Student: How does a binder grip a site that mixes greasy leucines and aromatic rings with charged side chains? The target is a nucleotidyltransferase domain-containing protein from the Terrabacteria group.

Target sequence: MISLIDAKTLNADEIAWLQEVYRTILRHIPHARLILYGSTARGSRTPESDYDLIVLTPQPLPPALRDMVRAEIYDIELTHNLVLSILFLDVAEWERLRCWQHPFWHNVSREGIVIE

Starting nanobody: QVQLQESGGGLVQAGGSLRLSCAASERLFSTYYMGWFRQAPGREREFLAQIDWSGGSTYYAESVKDRTTISRDNAKNTVYLEMNNLNADDTGIYFCAALRFSRRGNSRLLFYWGQGTQVTVSS

Modelled complex:
């Protein structure tokens, strides 16, 4: 994975609203991480493509808190005319994918952009 | 709830072969990735092999890929591991595992371990 500032596949507008999404997440989930993956991270995005995001939480996320965070992110989607595909995982689930060597874990680890 | 039971472990000679089976108590077995792991004393569990739900795609840890085969029989709810050219470093407890993961929406990751079977390679 690479940092957001080193990513060459994102423009200034994308960087700005990605950081807004991350700040929204951090207001509710301290120490969460946000990772962009998929076609946009690879630089193969089309205008109709979703932005694929992982919210990595230090502990399992209660459904009510997840739904609240998603609702706040939805406001960002409306403001910027975006489609975000958001996957919430906790660190234990991520570690299980790593131990399994799951193809999803490999792809994200290779191409993912950490939002900071 | 998925229950997994390994069989086929025991004592094997160095240079020999290991043939393990894992029976699953899950009617939706064909929706799970299946995998094999092992654990030597004092070490973390080590991934060995995985096979997708249909058996069409497999993946192996680099350290064992040249001598290892994973396969599955969805009609019998069973996954198999074959490993050749065993050495003392292959001694450990071998675990079957099941994983179901979906990226769509509010997807859920389901992950289950088998009970484990001891394999001991005599030098």

Tutor: It has to cover nonpolar surface without stranding polar groups. All structures and binding effects here are computed, not measured. Numbering is sequential along each chain, not by an antibody scheme. Initially, the nanobody's Tyr33, Phe37, Phe47, Gln50, Ala97, Leu99 and Phe111 surround target Trp100, while CDR3 also reaches target Arg66, Leu87, Arg96, Leu97 and Phe104.

Student: What does the replacement Asn106Trp do in CDR3?

Tutor: Predicted affinity is essentially unchanged. Asparagine rests against target Arg66; tryptophan adds Arg70, but lying against these flexible side chains apparently earns little. The starting design remains the incumbent.

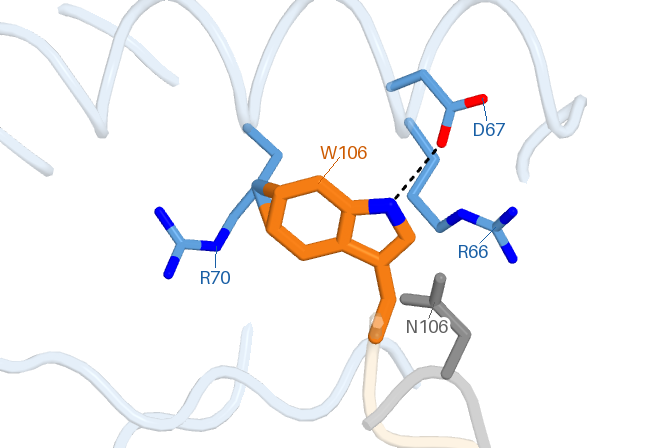
Asn106Trp near target Arg66, Asp67 and Arg70, with the old side chain gray, the new one orange and target residues blue. Only one of the repeated predictions is pictured each time, with dashes for its possible hydrogen bonds; the text goes by what most predictions agree on, which may be fewer bonds.

Student: And Ala98Ile, also in CDR3?

Tutor: It underperforms in silico and is dropped. Alanine only grazes target Trp100, and isoleucine yields no reliable bound structure. Its bulk might disturb the loop's base.

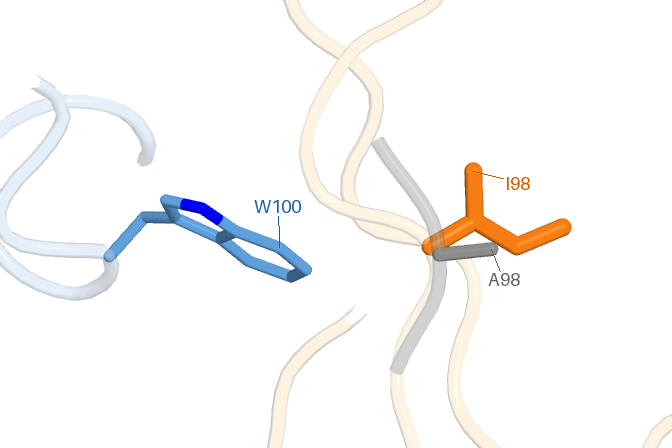
Ala98Ile, overlaid on the earlier pose, beside target Trp100.

Student: How about Leu109Val, further along that loop?

Tutor: Predicted affinity increases, making this the incumbent. Leucine touches target Leu97. Valine keeps that contact, adds Glu93 and Arg96, and hydrogen-bonds to both through its backbone. The shorter side chain may let the loop settle against this helix.

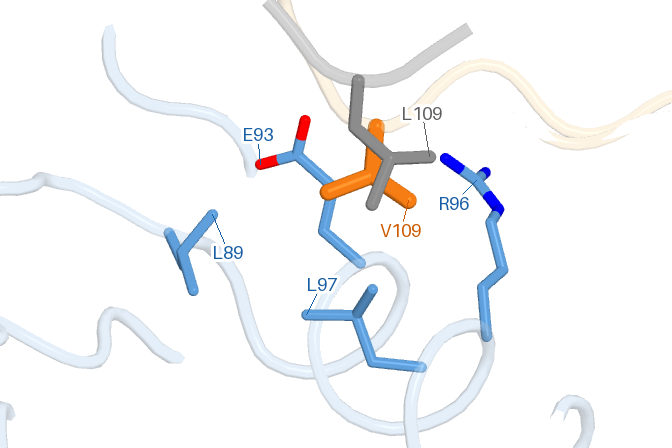
Leu109Val with target Leu89, Glu93, Arg96 and Leu97.

Student: What about Val109Tyr?

Tutor: Predicted affinity decreases, so valine stays. Tyrosine touches the same target residues but loses the backbone hydrogen bonds, and the binder's Gln50 loses its bond to target Trp100. The ring seems to add nothing that compensates.

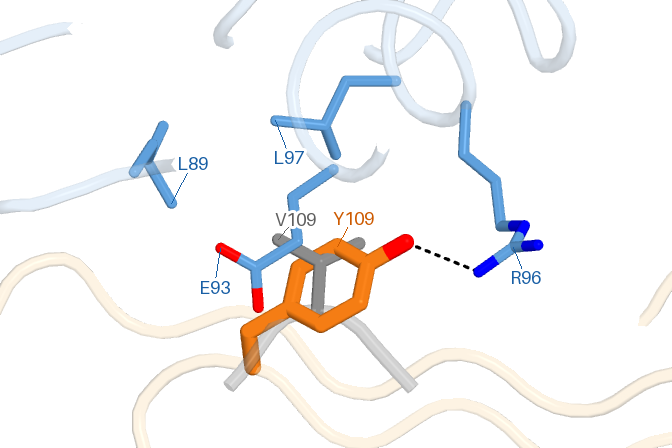
Val109Tyr with target Leu89, Glu93, Arg96 and Leu97.

Student: And Val109Leu/Phe111Arg together?

Tutor: That candidate underperforms badly in silico, with no dependable pose. Leucine merely restores the starting residue, so suspicion falls on arginine. It removes a ring lying against target Arg96 and Trp100 and may repel Arg96.

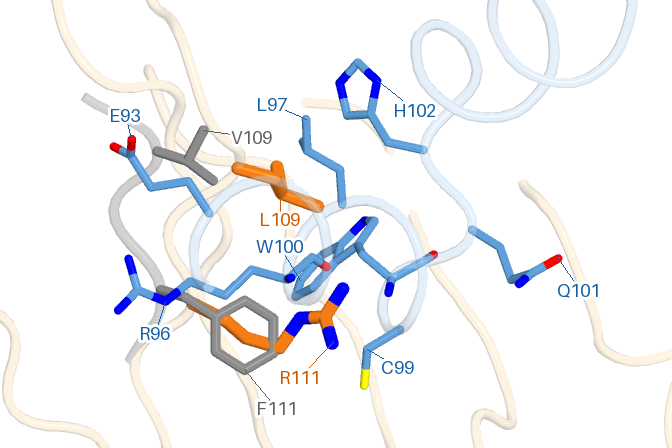
Val109Leu/Phe111Arg, overlaid on the earlier pose, near target Glu93, Arg96, Leu97 and Trp100.

Student: What happens with Tyr33Phe/Gln50His, in CDR1 and CDR2?

Tutor: Predicted affinity increases greatly, and both are carried forward. Tyr33 touches target Trp100, whereas phenylalanine also reaches His102 and Pro103. Gln50 hydrogen-bonds to Trp100; histidine lies against it and bonds to its backbone. Shedding a hydroxyl may suit this ring-rich patch, but neither replacement can be credited separately.

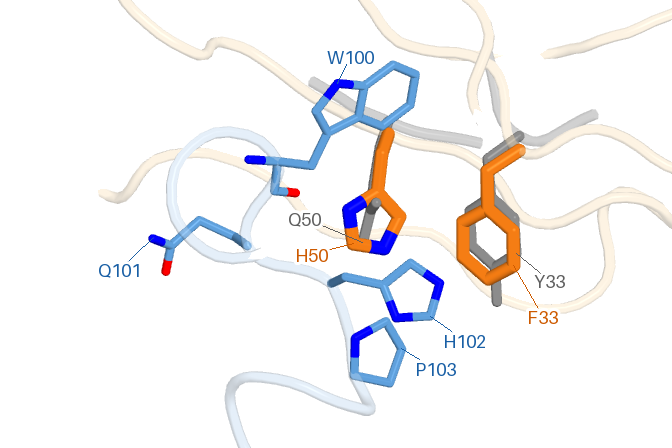
Tyr33Phe/Gln50His with target Trp100, Gln101, His102 and Pro103.

Student: How does Val109Phe compare with that incumbent?

Tutor: It performs about equally in silico, and valine is retained. Phenylalanine gives up the backbone bond to target Glu93, keeps Leu97 and reaches Leu89 and Phe104. That nonpolar packing, which tyrosine did not find, may offset the loss.

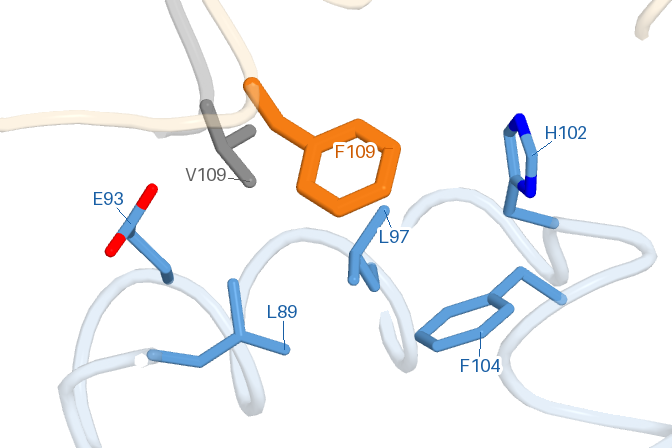
Val109Phe with target Leu89, Glu93, Leu97, His102 and Phe104.

Student: And Phe33Val?

Tutor: Predicted affinity decreases, so phenylalanine stays. Valine still meets target Trp100 but misses His102 and Pro103, and the binder's His50 shifts its hydrogen bond to target Gln101's backbone. Being hydrophobic seems insufficient without the ring's reach.

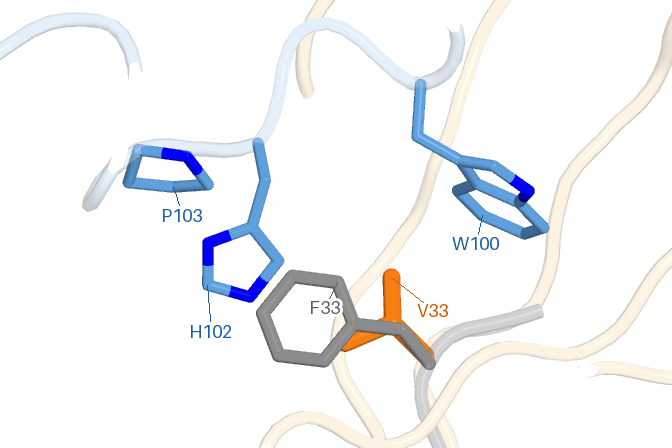
Phe33Val with target Trp100, His102 and Pro103.

Student: What about Arg108Val in CDR3?

Tutor: Predicted affinity holds steady, and the incumbent stands. Both residues contact target Leu87 and Leu89 and bond to Glu93 through their backbone. Valine removes a positive charge near target Arg66, so that repulsion is probably weak.

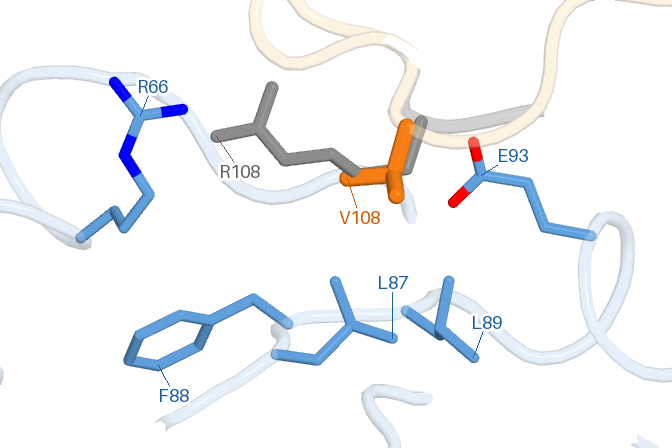
Arg108Val with target Arg66, Leu87, Phe88, Leu89 and Glu93.

Student: And Phe111Glu?

Tutor: It outperforms in silico and becomes the incumbent. Phenylalanine simply lies against target Arg96 and Trp100; glutamate forms a salt bridge with the first and a hydrogen bond with the second. Complementary charge plausibly explains both this result and arginine's poor showing.

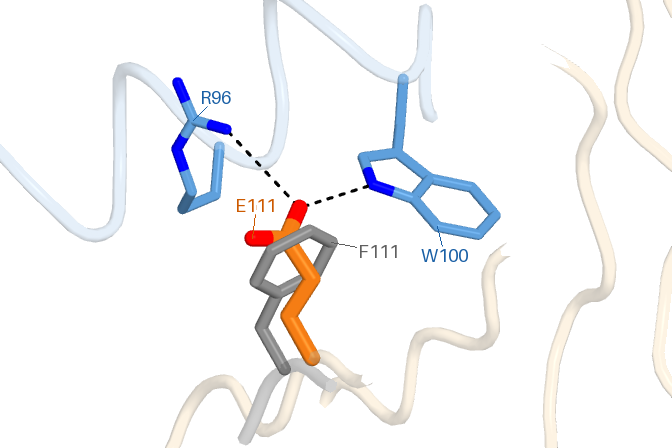
Phe111Glu with target Arg96 and Trp100.

Student: What does Tyr59Ala do in CDR2?

Tutor: Predicted affinity hardly moves, and tyrosine is kept. It packs against and hydrogen-bonds to target Gln101 and His106, while alanine scarcely brushes Gln101. Those bonds may be worth little more than bonds to water.

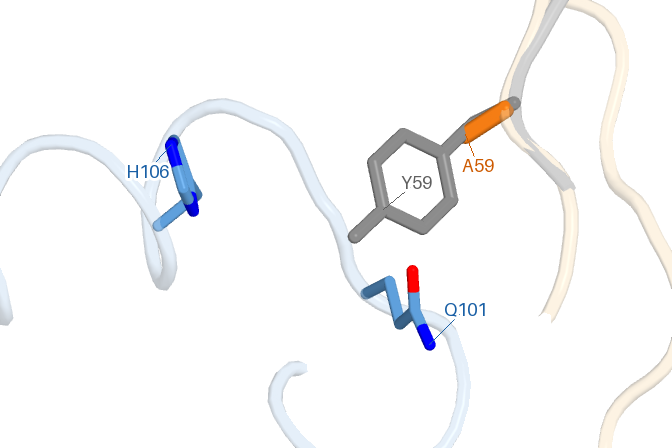
Tyr59Ala with target Gln101 and His106.

Student: How does Phe33Gly/Val109Leu fare?

Tutor: Predicted affinity decreases sharply, and the pair is discarded. Glycine all but abandons target Trp100, His102 and Pro103. Leucine keeps valine's packing but loses the backbone bond to target Glu93. Both changes echo earlier, less favorable variants, so both may contribute.

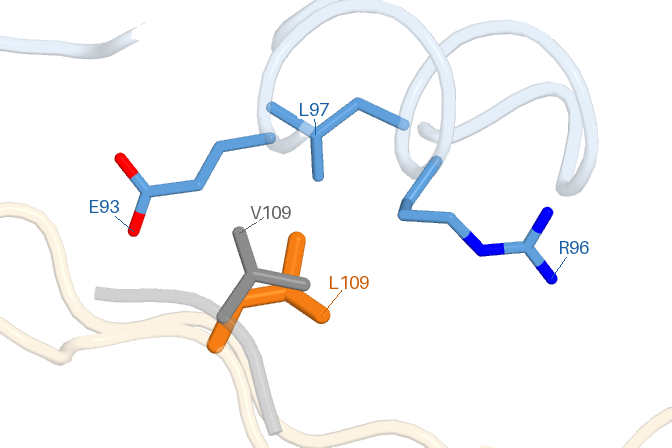
Val109Leu with target Glu93, Arg96 and Leu97.

Student: What about Gly35Ile in CDR1?

Tutor: It underperforms by a wide margin in silico. Glycine hardly meets target Trp100; isoleucine presses against it, while the binder's Phe33 and His50 lose hold of it. The added bulk seems to occupy space that the indole ring needs.

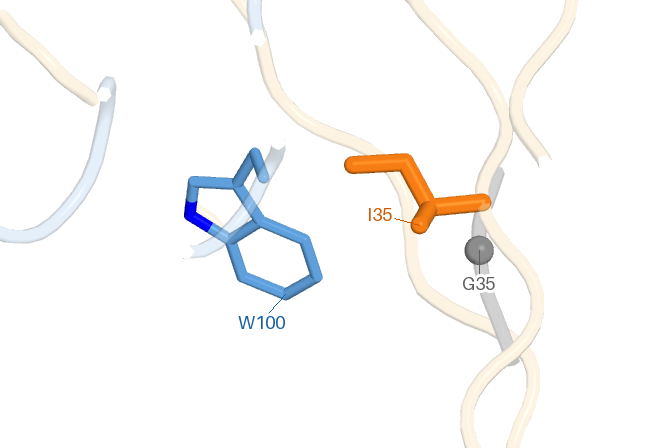
Gly35Ile beside target Trp100.

Student: And Gly35Val?

Tutor: Predicted affinity again decreases steeply, so glycine remains. Valine also contacts target Trp100 at the expense of packing by the binder's Phe33 and His50. Even this smaller branched side chain appears to displace the indole.

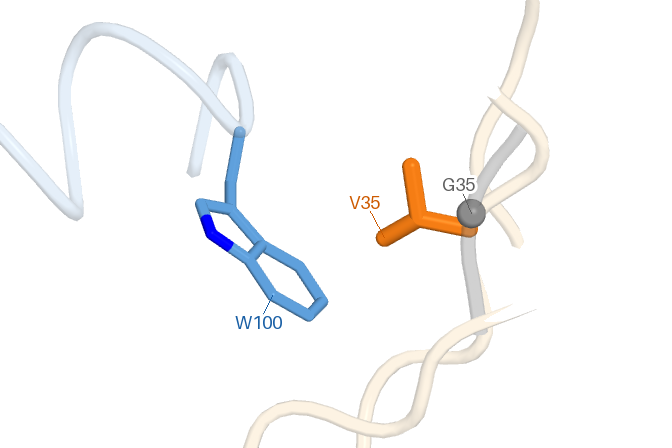
Gly35Val beside target Trp100.

Student: What comes of Tyr59Ala/Ala97Arg?

Tutor: This candidate underperforms severely in silico, and no trustworthy complex emerges. Since Tyr59Ala alone is neutral, arginine is the likely cause. Ala97, at the base of CDR3, sits against target Trp100, where a long, charged side chain probably cannot fit.

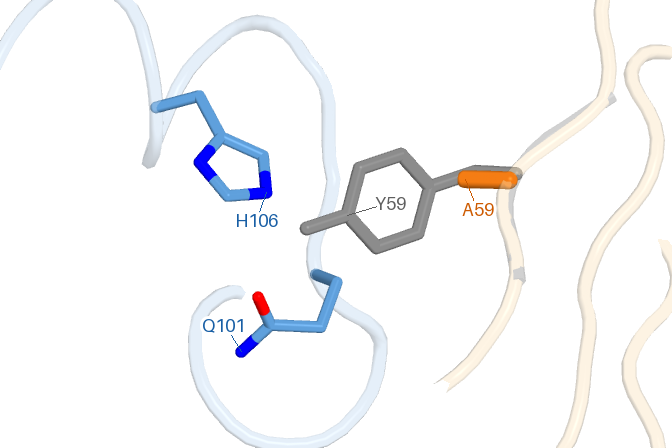
Tyr59Ala, overlaid on the earlier pose, with target Gln101 and His106.

Student: And Ala97Met?

Tutor: Predicted affinity decreases greatly, so alanine stays. Methionine still touches target Trp100, but the binder's His50 and Val109 lose their hydrogen bonds to target Trp100 and Glu93, respectively. Methionine is uncharged, which suggests that size alone is a problem here.

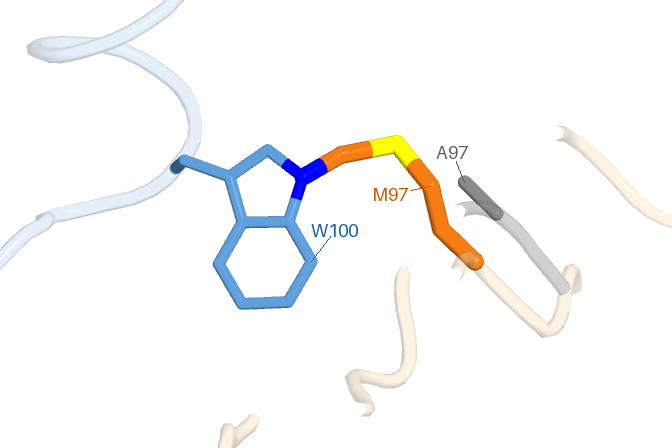
Ala97Met beside target Trp100.

Student: How about Tyr59Arg?

Tutor: It ties with the incumbent in silico and is not adopted. Arginine stays against target Gln101 but loses His106 and tyrosine's hydrogen bonds. As with alanine, those interactions look dispensable.

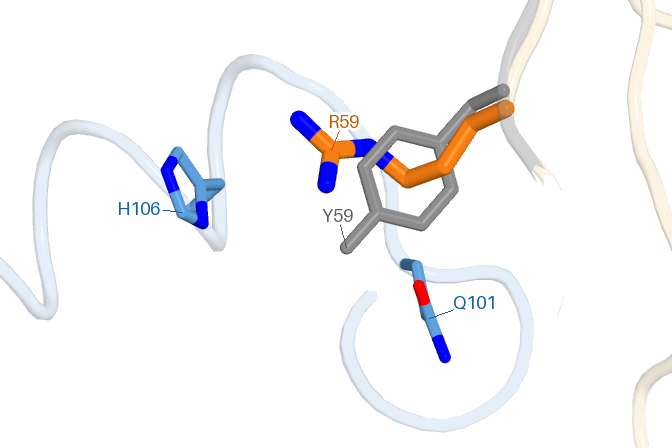
Tyr59Arg with target Gln101 and His106.

Student: And Met34Ile/Val109Ser?

Tutor: Predicted affinity stays about level, leaving the incumbent in place. In CDR1, both methionine and isoleucine only skim target Trp100. Serine keeps the backbone bond to target Glu93 and trades valine's packing for hydrogen bonds to Glu93 and Arg96. That may be an even exchange, though the pairing obscures individual effects.

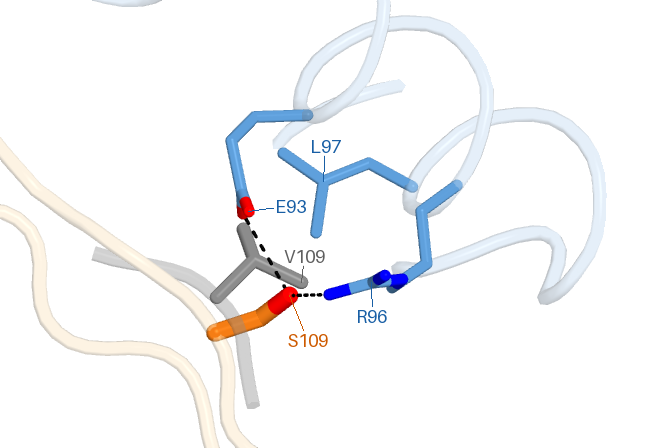
Val109Ser with target Glu93, Arg96 and Leu97.

Student: Which design is best overall?

Tutor: The one carrying Tyr33Phe/Gln50His/Leu109Val/Phe111Glu. It far outperforms the start in silico, and its interface is modelled with confidence.

Final sequence: QVQLQESGGGLVQAGGSLRLSCAASERLFSTYFMGWFRQAPGREREFLAHIDWSGGSTYYAESVKDRTTISRDNAKNTVYLEMNNLNADDTGIYFCAALRFSRRGNSRVLEYWGQGTQVTVSS

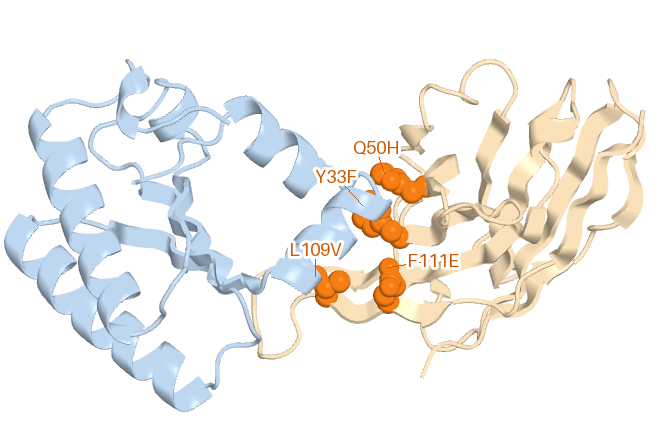
The whole final complex, with the target pale blue, the binder pale orange and side chains that differ from the start as orange spheres.

Student: So what does this target want from a binder?

Tutor: The predictions favor a pocket for target Trp100, lined by the binder's Phe33, Phe37, Phe47, His50 and Leu99, with Gly35 and Ala97 leaving room. Phenylalanine at 33 also covers target His102 and Pro103, and is favored together with histidine at 50.

In CDR3, they favor glutamate at 111, facing target Arg96 and Trp100, and valine at 109, with its backbone bonded to target Glu93. Phenylalanine, or serine alongside Ile34, does about as well at 109, whereas leucine and tyrosine do less well. Binder positions 59, 106 and 108 tolerate the replacements tried.

They disfavor shrinking binder residue 33, placing positive charge at 111, and adding bulk at 35, 97 or 98, where empty space near the tryptophan is better left unfilled.